The target is a GGDEF domain-containing protein from Alphaproteobacteria. Its site is a largely hydrophobic patch of strands bordered by loops and helices, and the binder is a 113-residue nanobody.

Target sequence: MTHVLAHMEGLTTPSLIVLHLVNADDIRRRLGRNALDGVLIHVSSVIDTILEPTDVAGSLGGNDFGLIQLVSDLTLAQNKAKDLVQAIAAAPFQWQGKITPLETMAGVATLATTETPEAALIAADKDLISGPGFISGEDETP

Starting nanobody: EVQLVESGGGVVQPGGSLRLSCVASRITFSLFIMAWYRQTPGNQRDWLATINPIFPPKYADSVKGRFTVSRDNAKNTVYLQMNSLRPEDTALYYCRDYVHDYWGQGTLVTVSS

Predicted complex (target, then binder):
């Protein structure tokens, strides 16, 4: 029906975005597990506000989140990743009446050039770690 | 190179169940993200469900709670379990490999009283 859109979809591929909560350990250390759990729920809700109908998101464990965009490319994934980081930074979270700062970073990989789910996760993680502003690997061990 | 072959379609009464299969051949199997679609004559293909290796499957509202997608990587197969079938579920059902942008040929499901 929408032939132009169908042709454009044929030129795209799924992408994986990995989002890392940089100050999660600091939040847990300073405010405790319940505060961190609240932050993780809050971050999940912010992610949900910018999902497209076919996007899939969820926890990856280790204070990381993932988003799969079905209709994507490297540029679209990078732009969505930027939007996620900005949206989380701009969405205040309060714990016991105080604003709790949230610091996140993201990395992306397209699935056009990866052969396995593990390779895609590794590629997105490498992109995250190599990005500007990555300053802590306090708990990078699996 | 990858060929997707759907099977399991047929005629079923309203309220019945069918399980569709989508078998990938000639693989190095890298079916990360697979989806099911359906199409009625004169209409575009409608997305129904997506399965991925990382998160739980996602479903269109029209089939949520009635359809379940699953996979068996050892058999290079994705399944669509369809329960509580209705006449409006009558369609040609396709599987799609999003990573390689392949489609199957379709398998026909007819729900008729």
């Amino acid at each position: 029906m929408t032939h132009v859109l169908a042709h454009m979809e044929g030129l795209t591929t799924p992408s994986l975005i990995v989002l890392h909560l940089v100050n999660a350990d600091d939040i847990r250390r300073r405010l405790g597990r319940n505060a961190l759990d609240g932050v993780l729920i809050h971050v999940s809700s912010v992610i949900d506000t910018i999902l497209e109908p076919t996007d899939v998101a969820g926890s990856l464990g280790g204070n990381d989140f993932g988003l799969i965009q079905l209709v994507s490319d490297l540029t679209l994934a990078q732009n969505k990743a930027k939007d996620l980081v900005q949206a989380i930074a701009a969405a205040p979270f309060q714990w016991q009446g105080k604003i709790t700062p949230l610091e996140t970073m993201a990395g992306v990989a397209t699935l056009a050039t990866t052969e396995t789910p593990e390779a895609a996760l590794i590629a997105a993680d490498k992109d995250l770690i190599s990005g500007p502003g990555f300053i802590s690997g306090e708990d990078e061990t699996p | 190179e990858v060929q997707l072959v759907e099977s399991g379609g047929g005629v079923v009464q309203p309220g019945g169940s069918l399980r569709l299969s989508c078998v990938a051949s000639r693989i190095t199997f890298s079916l990360f993200i697979m989806a099911w679609y359906r199409q009625t004559p004169g209409n575009q293909r409608d997305w129904l469900a997506t399965i991925n290796p990382i998160f739980p499957p996602k479903y269109a509202d029209s089939v949520k709670g009635r359809f379940t997608v699953s996979r068996d990587n050892a058999k290079n197969t994705v399944y669509l379990q369809m329960n509580s079938l209705r006449p409006e579920d009558t369609a040609l059902y396709y599987c799609r490999d999003y990573v390689h942008d392949y489609w199957g040929q379709g398998t026909l499901v007819t729900v008729s009283s």

Numbering runs sequentially along each chain, without an antibody scheme. Every structure and outcome here comes from computational prediction, with no assay behind it.

Problem: In round 1, is the nanobody with the swaps I33R and F55V likely to gain or lose affinity?

Solution: It is predicted to lose a great deal, so the starting nanobody remains the working design. Binder I33 in CDR1 rests on target P14, L70 and L111, while binder F55 in CDR2 covers target V56, A57, G58, L60, G66 and I68. The variant cannot be placed reliably. Adding charge at one nonpolar contact and shrinking another could both be costly.

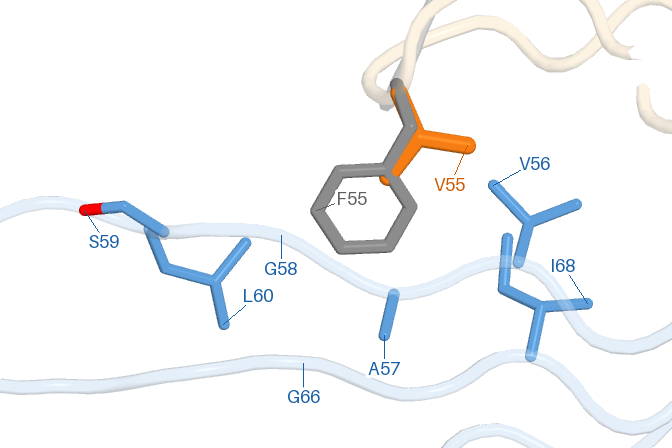
F55V laid onto the earlier pose, with the old side chain gray, the new one orange, and target residues including V56, G58 and I68 blue. The close-ups each come from a single predicted structure, whose polar contacts are dashed; the text goes by what most predictions agree on, which may be fewer bonds.

Problem: In round 2, do F55H and Y98S improve binding over the working design?

Solution: No, predicted binding declines sharply, and both swaps are dropped. No dependable pose emerges. Histidine offers the target's strands a smaller, more polar ring, and serine removes the CDR3 ring that lay against target P14 and L70. Either change could be responsible.

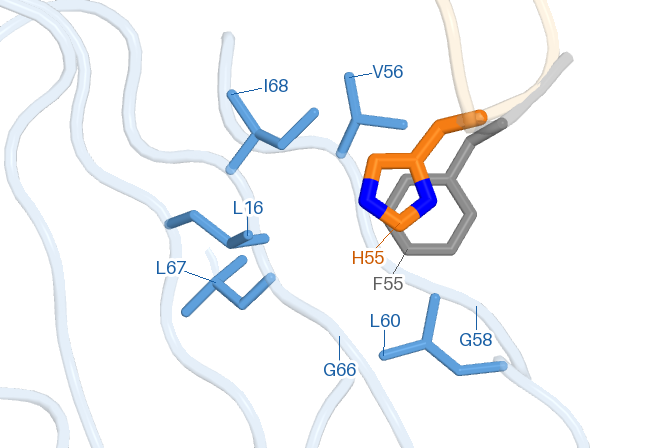
F55H overlaid on the earlier pose, near target L16, V56, L60 and I68.

Problem: In round 3, do I33L and P53S make a better or a worse binder?

Solution: A far better one by prediction, and it becomes the working design. Binder L33 keeps target P14 and L70 and trades L111 for I68. In CDR2, S53 meets target P117 as the proline did. Binder T50 gains target V56 and binder K58 adds a hydrogen bond to the target's E52 backbone, although binder I54 leaves target L16 and I68. Leucine's shape or a more flexible CDR2 may improve the fit.

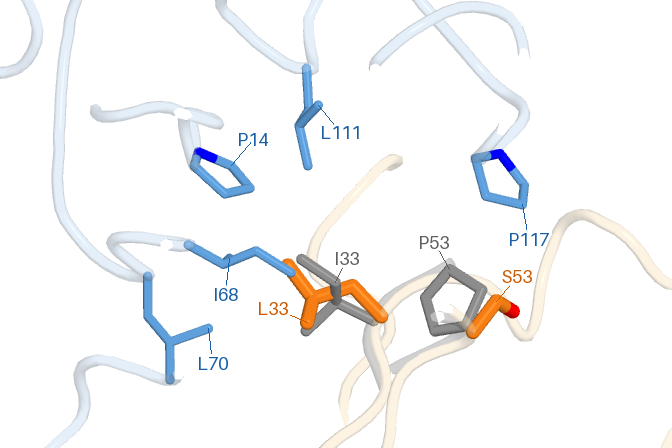
I33L and P53S with target P14, I68, L70, L111 and P117.

Problem: In round 4, does the variant with L33I and K58P show enhanced affinity?

Solution: No, computed affinity is greatly diminished, and the working design stands. Binder K58 in CDR2 hydrogen-bonds to the backbone of target E52, P53 and D55. Proline cannot donate such bonds and retains only a contact with target V56. Binder residue 33 also loses target L70, and binder F32 loses target T116. The missing hydrogen bonds are a plausible cause.

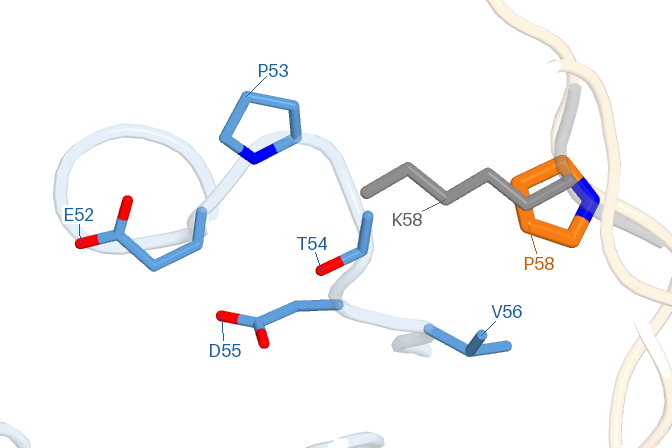
K58P beside the target stretch from E52 to V56.

Problem: In round 5, which way do L33Y and Y98E push binding?

Solution: Steeply downward in the prediction, so neither is kept. The variant has no convincing placement. Tyrosine may be too bulky where leucine fits against target P14, I68 and L70, while glutamate replaces a ring touching target L70 with a charge. This round cannot separate the two.

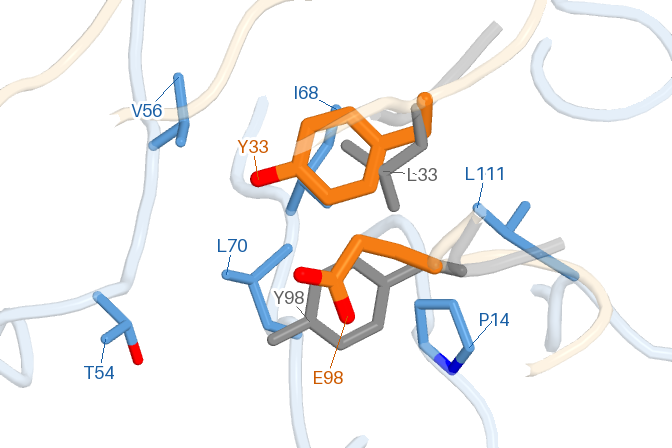
L33Y and Y98E laid onto the earlier pose, near target P14, I68 and L70.

Problem: In round 6, are N52T and I54L likely to hurt the interaction?

Solution: No, they are predicted to help, and both CDR2 swaps carry forward. Binder T52 touches target I68 as asparagine did, and binder L54 adds target L16 to P117 and L121. Binder F55 gains target L67, while binder K58 stops packing against target D55. Fuller hydrophobic packing may explain the gain.

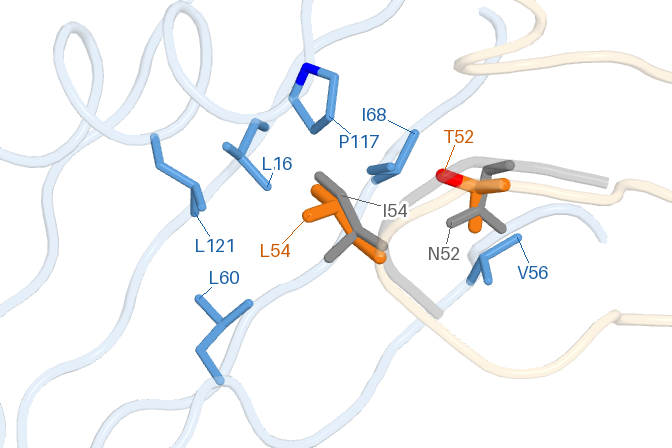
N52T and I54L with target L16, I68, P117 and L121.

Problem: In round 7, is the variant with L33F and P56V likely to gain or lose affinity?

Solution: A large loss is expected, and the pair is discarded. No reliable complex forms in the model. Phenylalanine may crowd target P14, I68 and L70. Binder P56 only grazes target V56, but replacing it could alter the shape of CDR2.

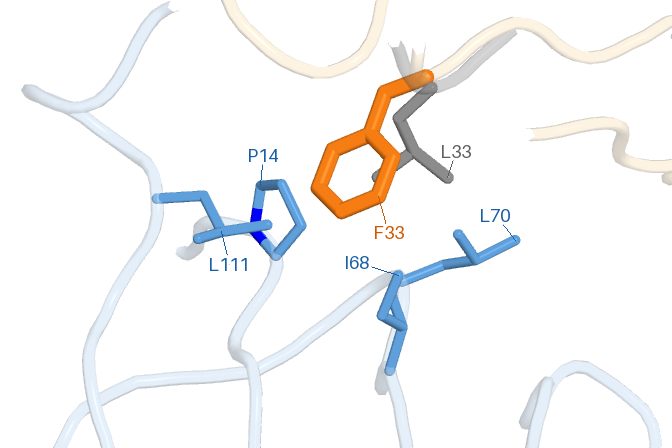
L33F overlaid on the earlier pose, with target P14, I68, L70 and L111.

Problem: In round 8, do L33K and T50A improve binding over the working design?

Solution: No, modelled binding declines severely, so nothing carries forward. The pose is uncertain. Lysine would bring charge to leucine's nonpolar patch, and alanine shortens a CDR2 side chain that reached target V56 and L70.

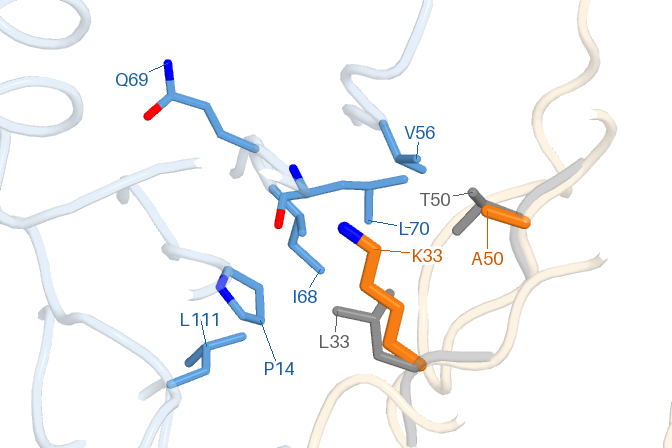
L33K and T50A laid onto the earlier pose, near target P14, V56, I68 and L70.

Problem: In round 9, do S30D and Y98E make a better or a worse binder?

Solution: A better predicted binder, and both join the working design. In CDR1, S30 hydrogen-bonded to the target's E115 backbone. Binder D30 does so through its own backbone and also touches target P117, despite the like charge of target E118 nearby. Binder E98 keeps target L70 but loses P14. These mixed changes do not clearly explain the gain. Since Y98E is tolerated here, L33Y looks the likelier culprit in round 5.

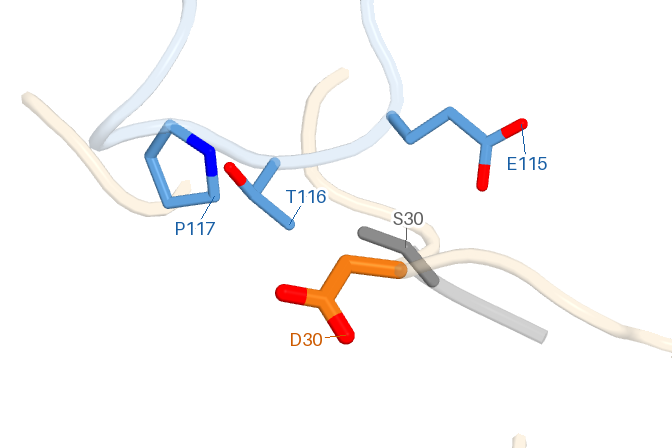
S30D with target E115, T116 and P117.

Problem: In round 10, does the variant with L33G and R96K show enhanced affinity?

Solution: No, predicted affinity is much diminished, and the swaps are dropped. The nanobody finds no trustworthy pose. Glycine removes the side chain that met target P14, I68 and L70. Binder R96 in CDR3 has no steady target contact at this stage, though its swap may still matter.

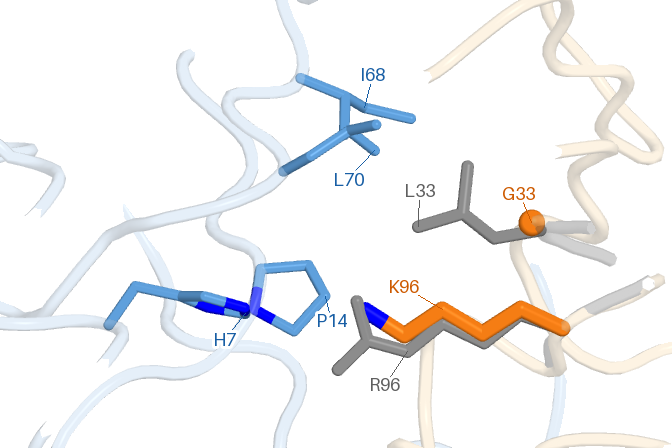
L33G and R96K overlaid on the earlier pose, with target H7, P14, I68 and L70.

Problem: In round 11, which way do L33W and V99L push binding?

Solution: Far downward as computed, leaving the working design unchanged. The nanobody docks differently, with its W33 on the target strands that binder F55 had covered and hydrogen-bonded to the target's S59 backbone. In CDR3, V99 merely brushed target P14, L111, A112 and T114, whereas L99 lands on target L60. Tryptophan is probably too large for leucine's place.

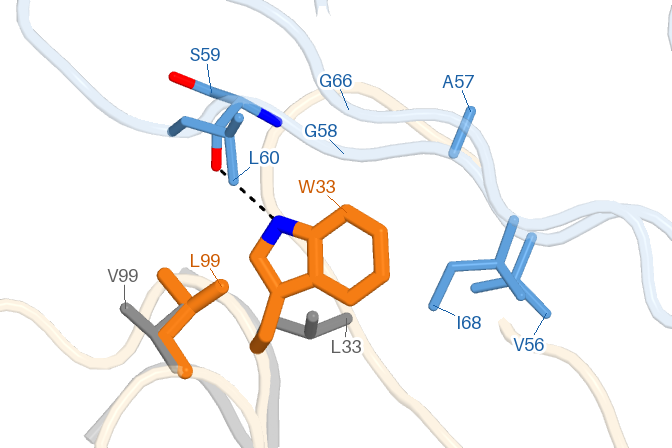
L33W and V99L with the old binder laid onto the new pose, near target V56, S59, L60 and I68.

Problem: In round 12, are H100R and D101G likely to hurt the interaction?

Solution: No, they are expected to help, and both are kept. Neither new CDR3 residue contacts the target steadily, and of the old pair only H100 grazed target T114. The gains lie elsewhere: binder framework Y37 hydrogen-bonds to target H7 and rests on M8, and binder R96 bonds to the target's H7 backbone. The effect seems indirect, perhaps through a reshaped CDR3.

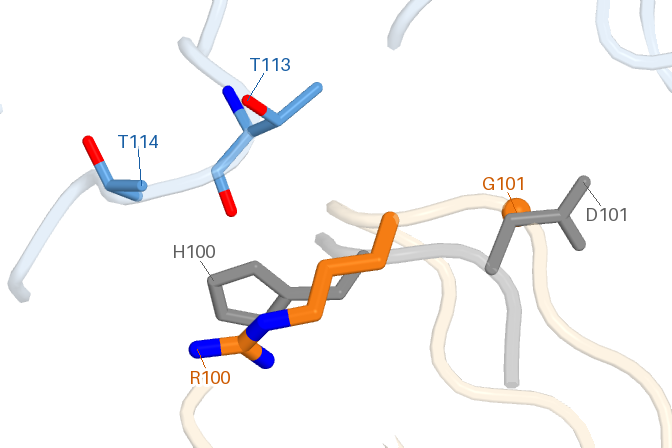
H100R and D101G with target T113 and T114.

Problem: In round 13, is the variant with F55M and E98K likely to gain or lose affinity?

Solution: It is predicted to lose heavily and is set aside. Its placement is unresolved. Methionine lacks the flat ring that spreads over the target's strands, and lysine reverses the charge of binder E98, which now hydrogen-bonds to target H7. Either could undermine the interface.

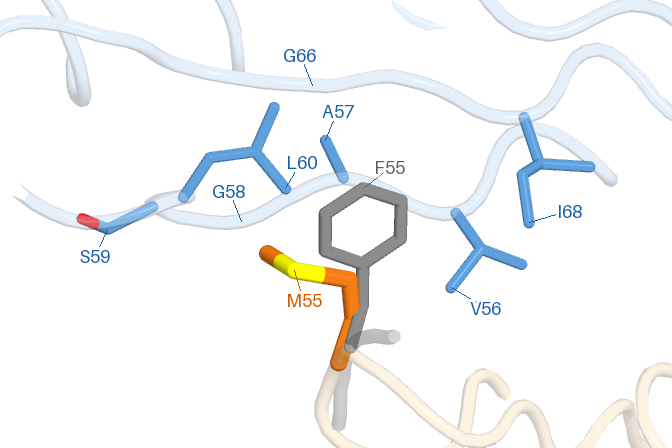
F55M laid onto the earlier pose, near target V56, G58, L60 and I68.

Problem: In round 14, do L33I and L54I improve binding over the working design?

Solution: No, predicted binding is on a par, and the leucines stay. Binder I33 loses target L70, and binder I54 trades target L16, P117 and L121 for I68. Binder F32 gains target I68, while binder S53 leaves target P117. These similar side chains apparently allow repacking, which points to K58P as the main cost in round 4.

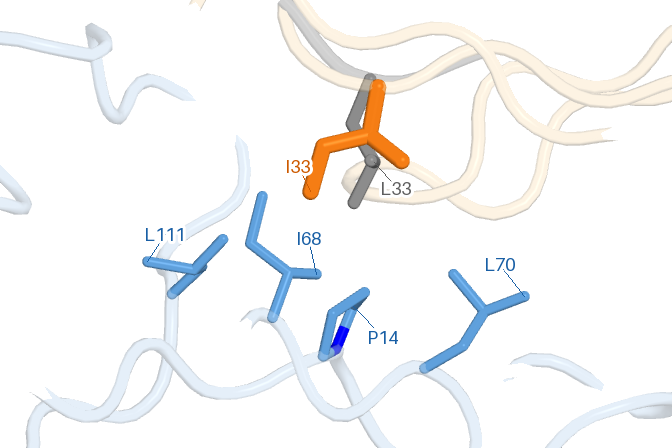
L33I with target P14, I68, L70 and L111.

Problem: In round 15, do F55I and V99H make a better or a worse binder?

Solution: A far worse one in the model, so neither is adopted. Binder I55 keeps target V56, A57, G58 and I68 but loses L16, L60, G66 and L67. Binder H99 retains target L111, reaches E115 and hydrogen-bonds to the target backbone at L111 and T114. Those additions seemingly cannot make up for the missing ring.

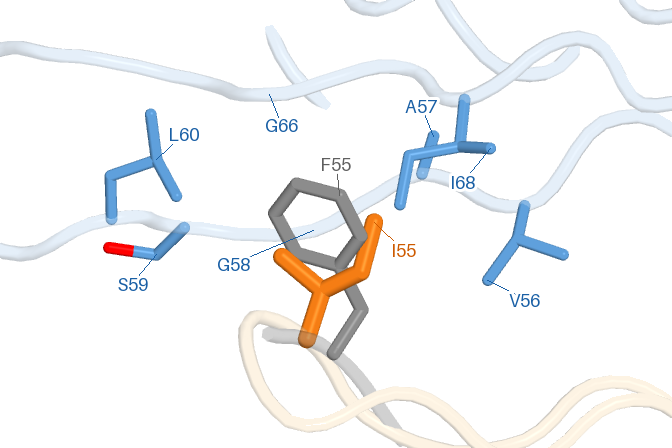
F55I with target V56, G58, L60, G66 and I68.

Problem: In round 16, does the variant with L33P and R96L show enhanced affinity?

Solution: No, computed affinity falls sharply, and the working design stands. There is no credible pose. Proline may distort the binder's backbone opposite target P14, I68 and L70, and leucine cannot supply the hydrogen bonds binder R96 makes to target H7.

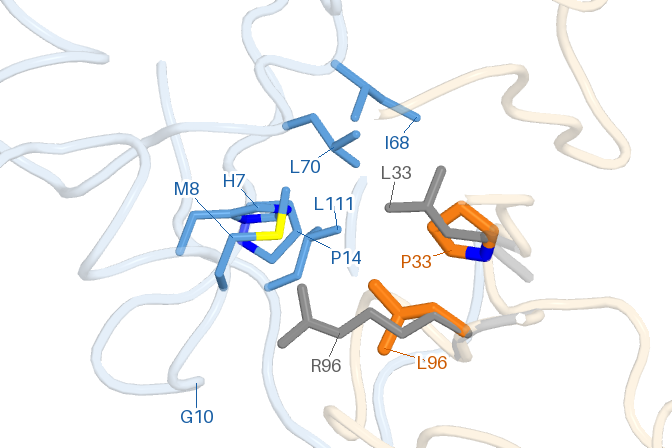
L33P and R96L overlaid on the earlier pose, near target H7, M8, P14 and L70.

The best design overall comes from round 12 and carries S30D, I33L, N52T, P53S, I54L, Y98E, H100R and D101G. Its interface is modelled with confidence, and it is predicted to bind far better than the start.

Final nanobody: EVQLVESGGGVVQPGGSLRLSCVASRITFDLFLMAWYRQTPGNQRDWLATITSLFPPKYADSVKGRFTVSRDNAKNTVYLQMNSLRPEDTALYYCRDEVRGYWGQGTLVTVSS

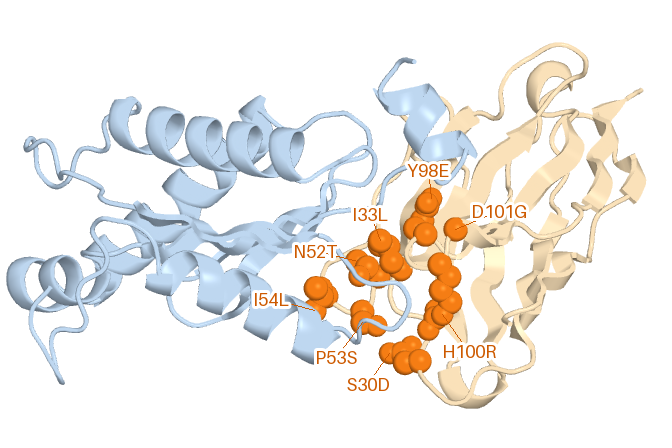
The whole final complex, with the target pale blue, the binder pale orange and side chains that differ from the start as orange spheres.

For this target, the predictions favor a closely fitted hydrophobic center with hydrogen bonds around it, though the swaps all come in pairs, so each single preference is an inference. At the center, binder position 55 favors phenylalanine, whose ring can lie over target G58 and G66. Binder positions 33 and 54 favor leucine, facing target P14, I68 and L70 and target L16, P117 and L121 respectively, with isoleucine at both about as good. Binder F32, W47 and W103 add aromatic packing.

At the rim, the favored design bonds K58 to the target backbone at P53 and D55, and directs its Y37, R96 and E98 to target H7. The predictions argue against charged or aromatic residues, glycine or proline at binder position 33, against valine, histidine, methionine or isoleucine at 55, and against proline at 58.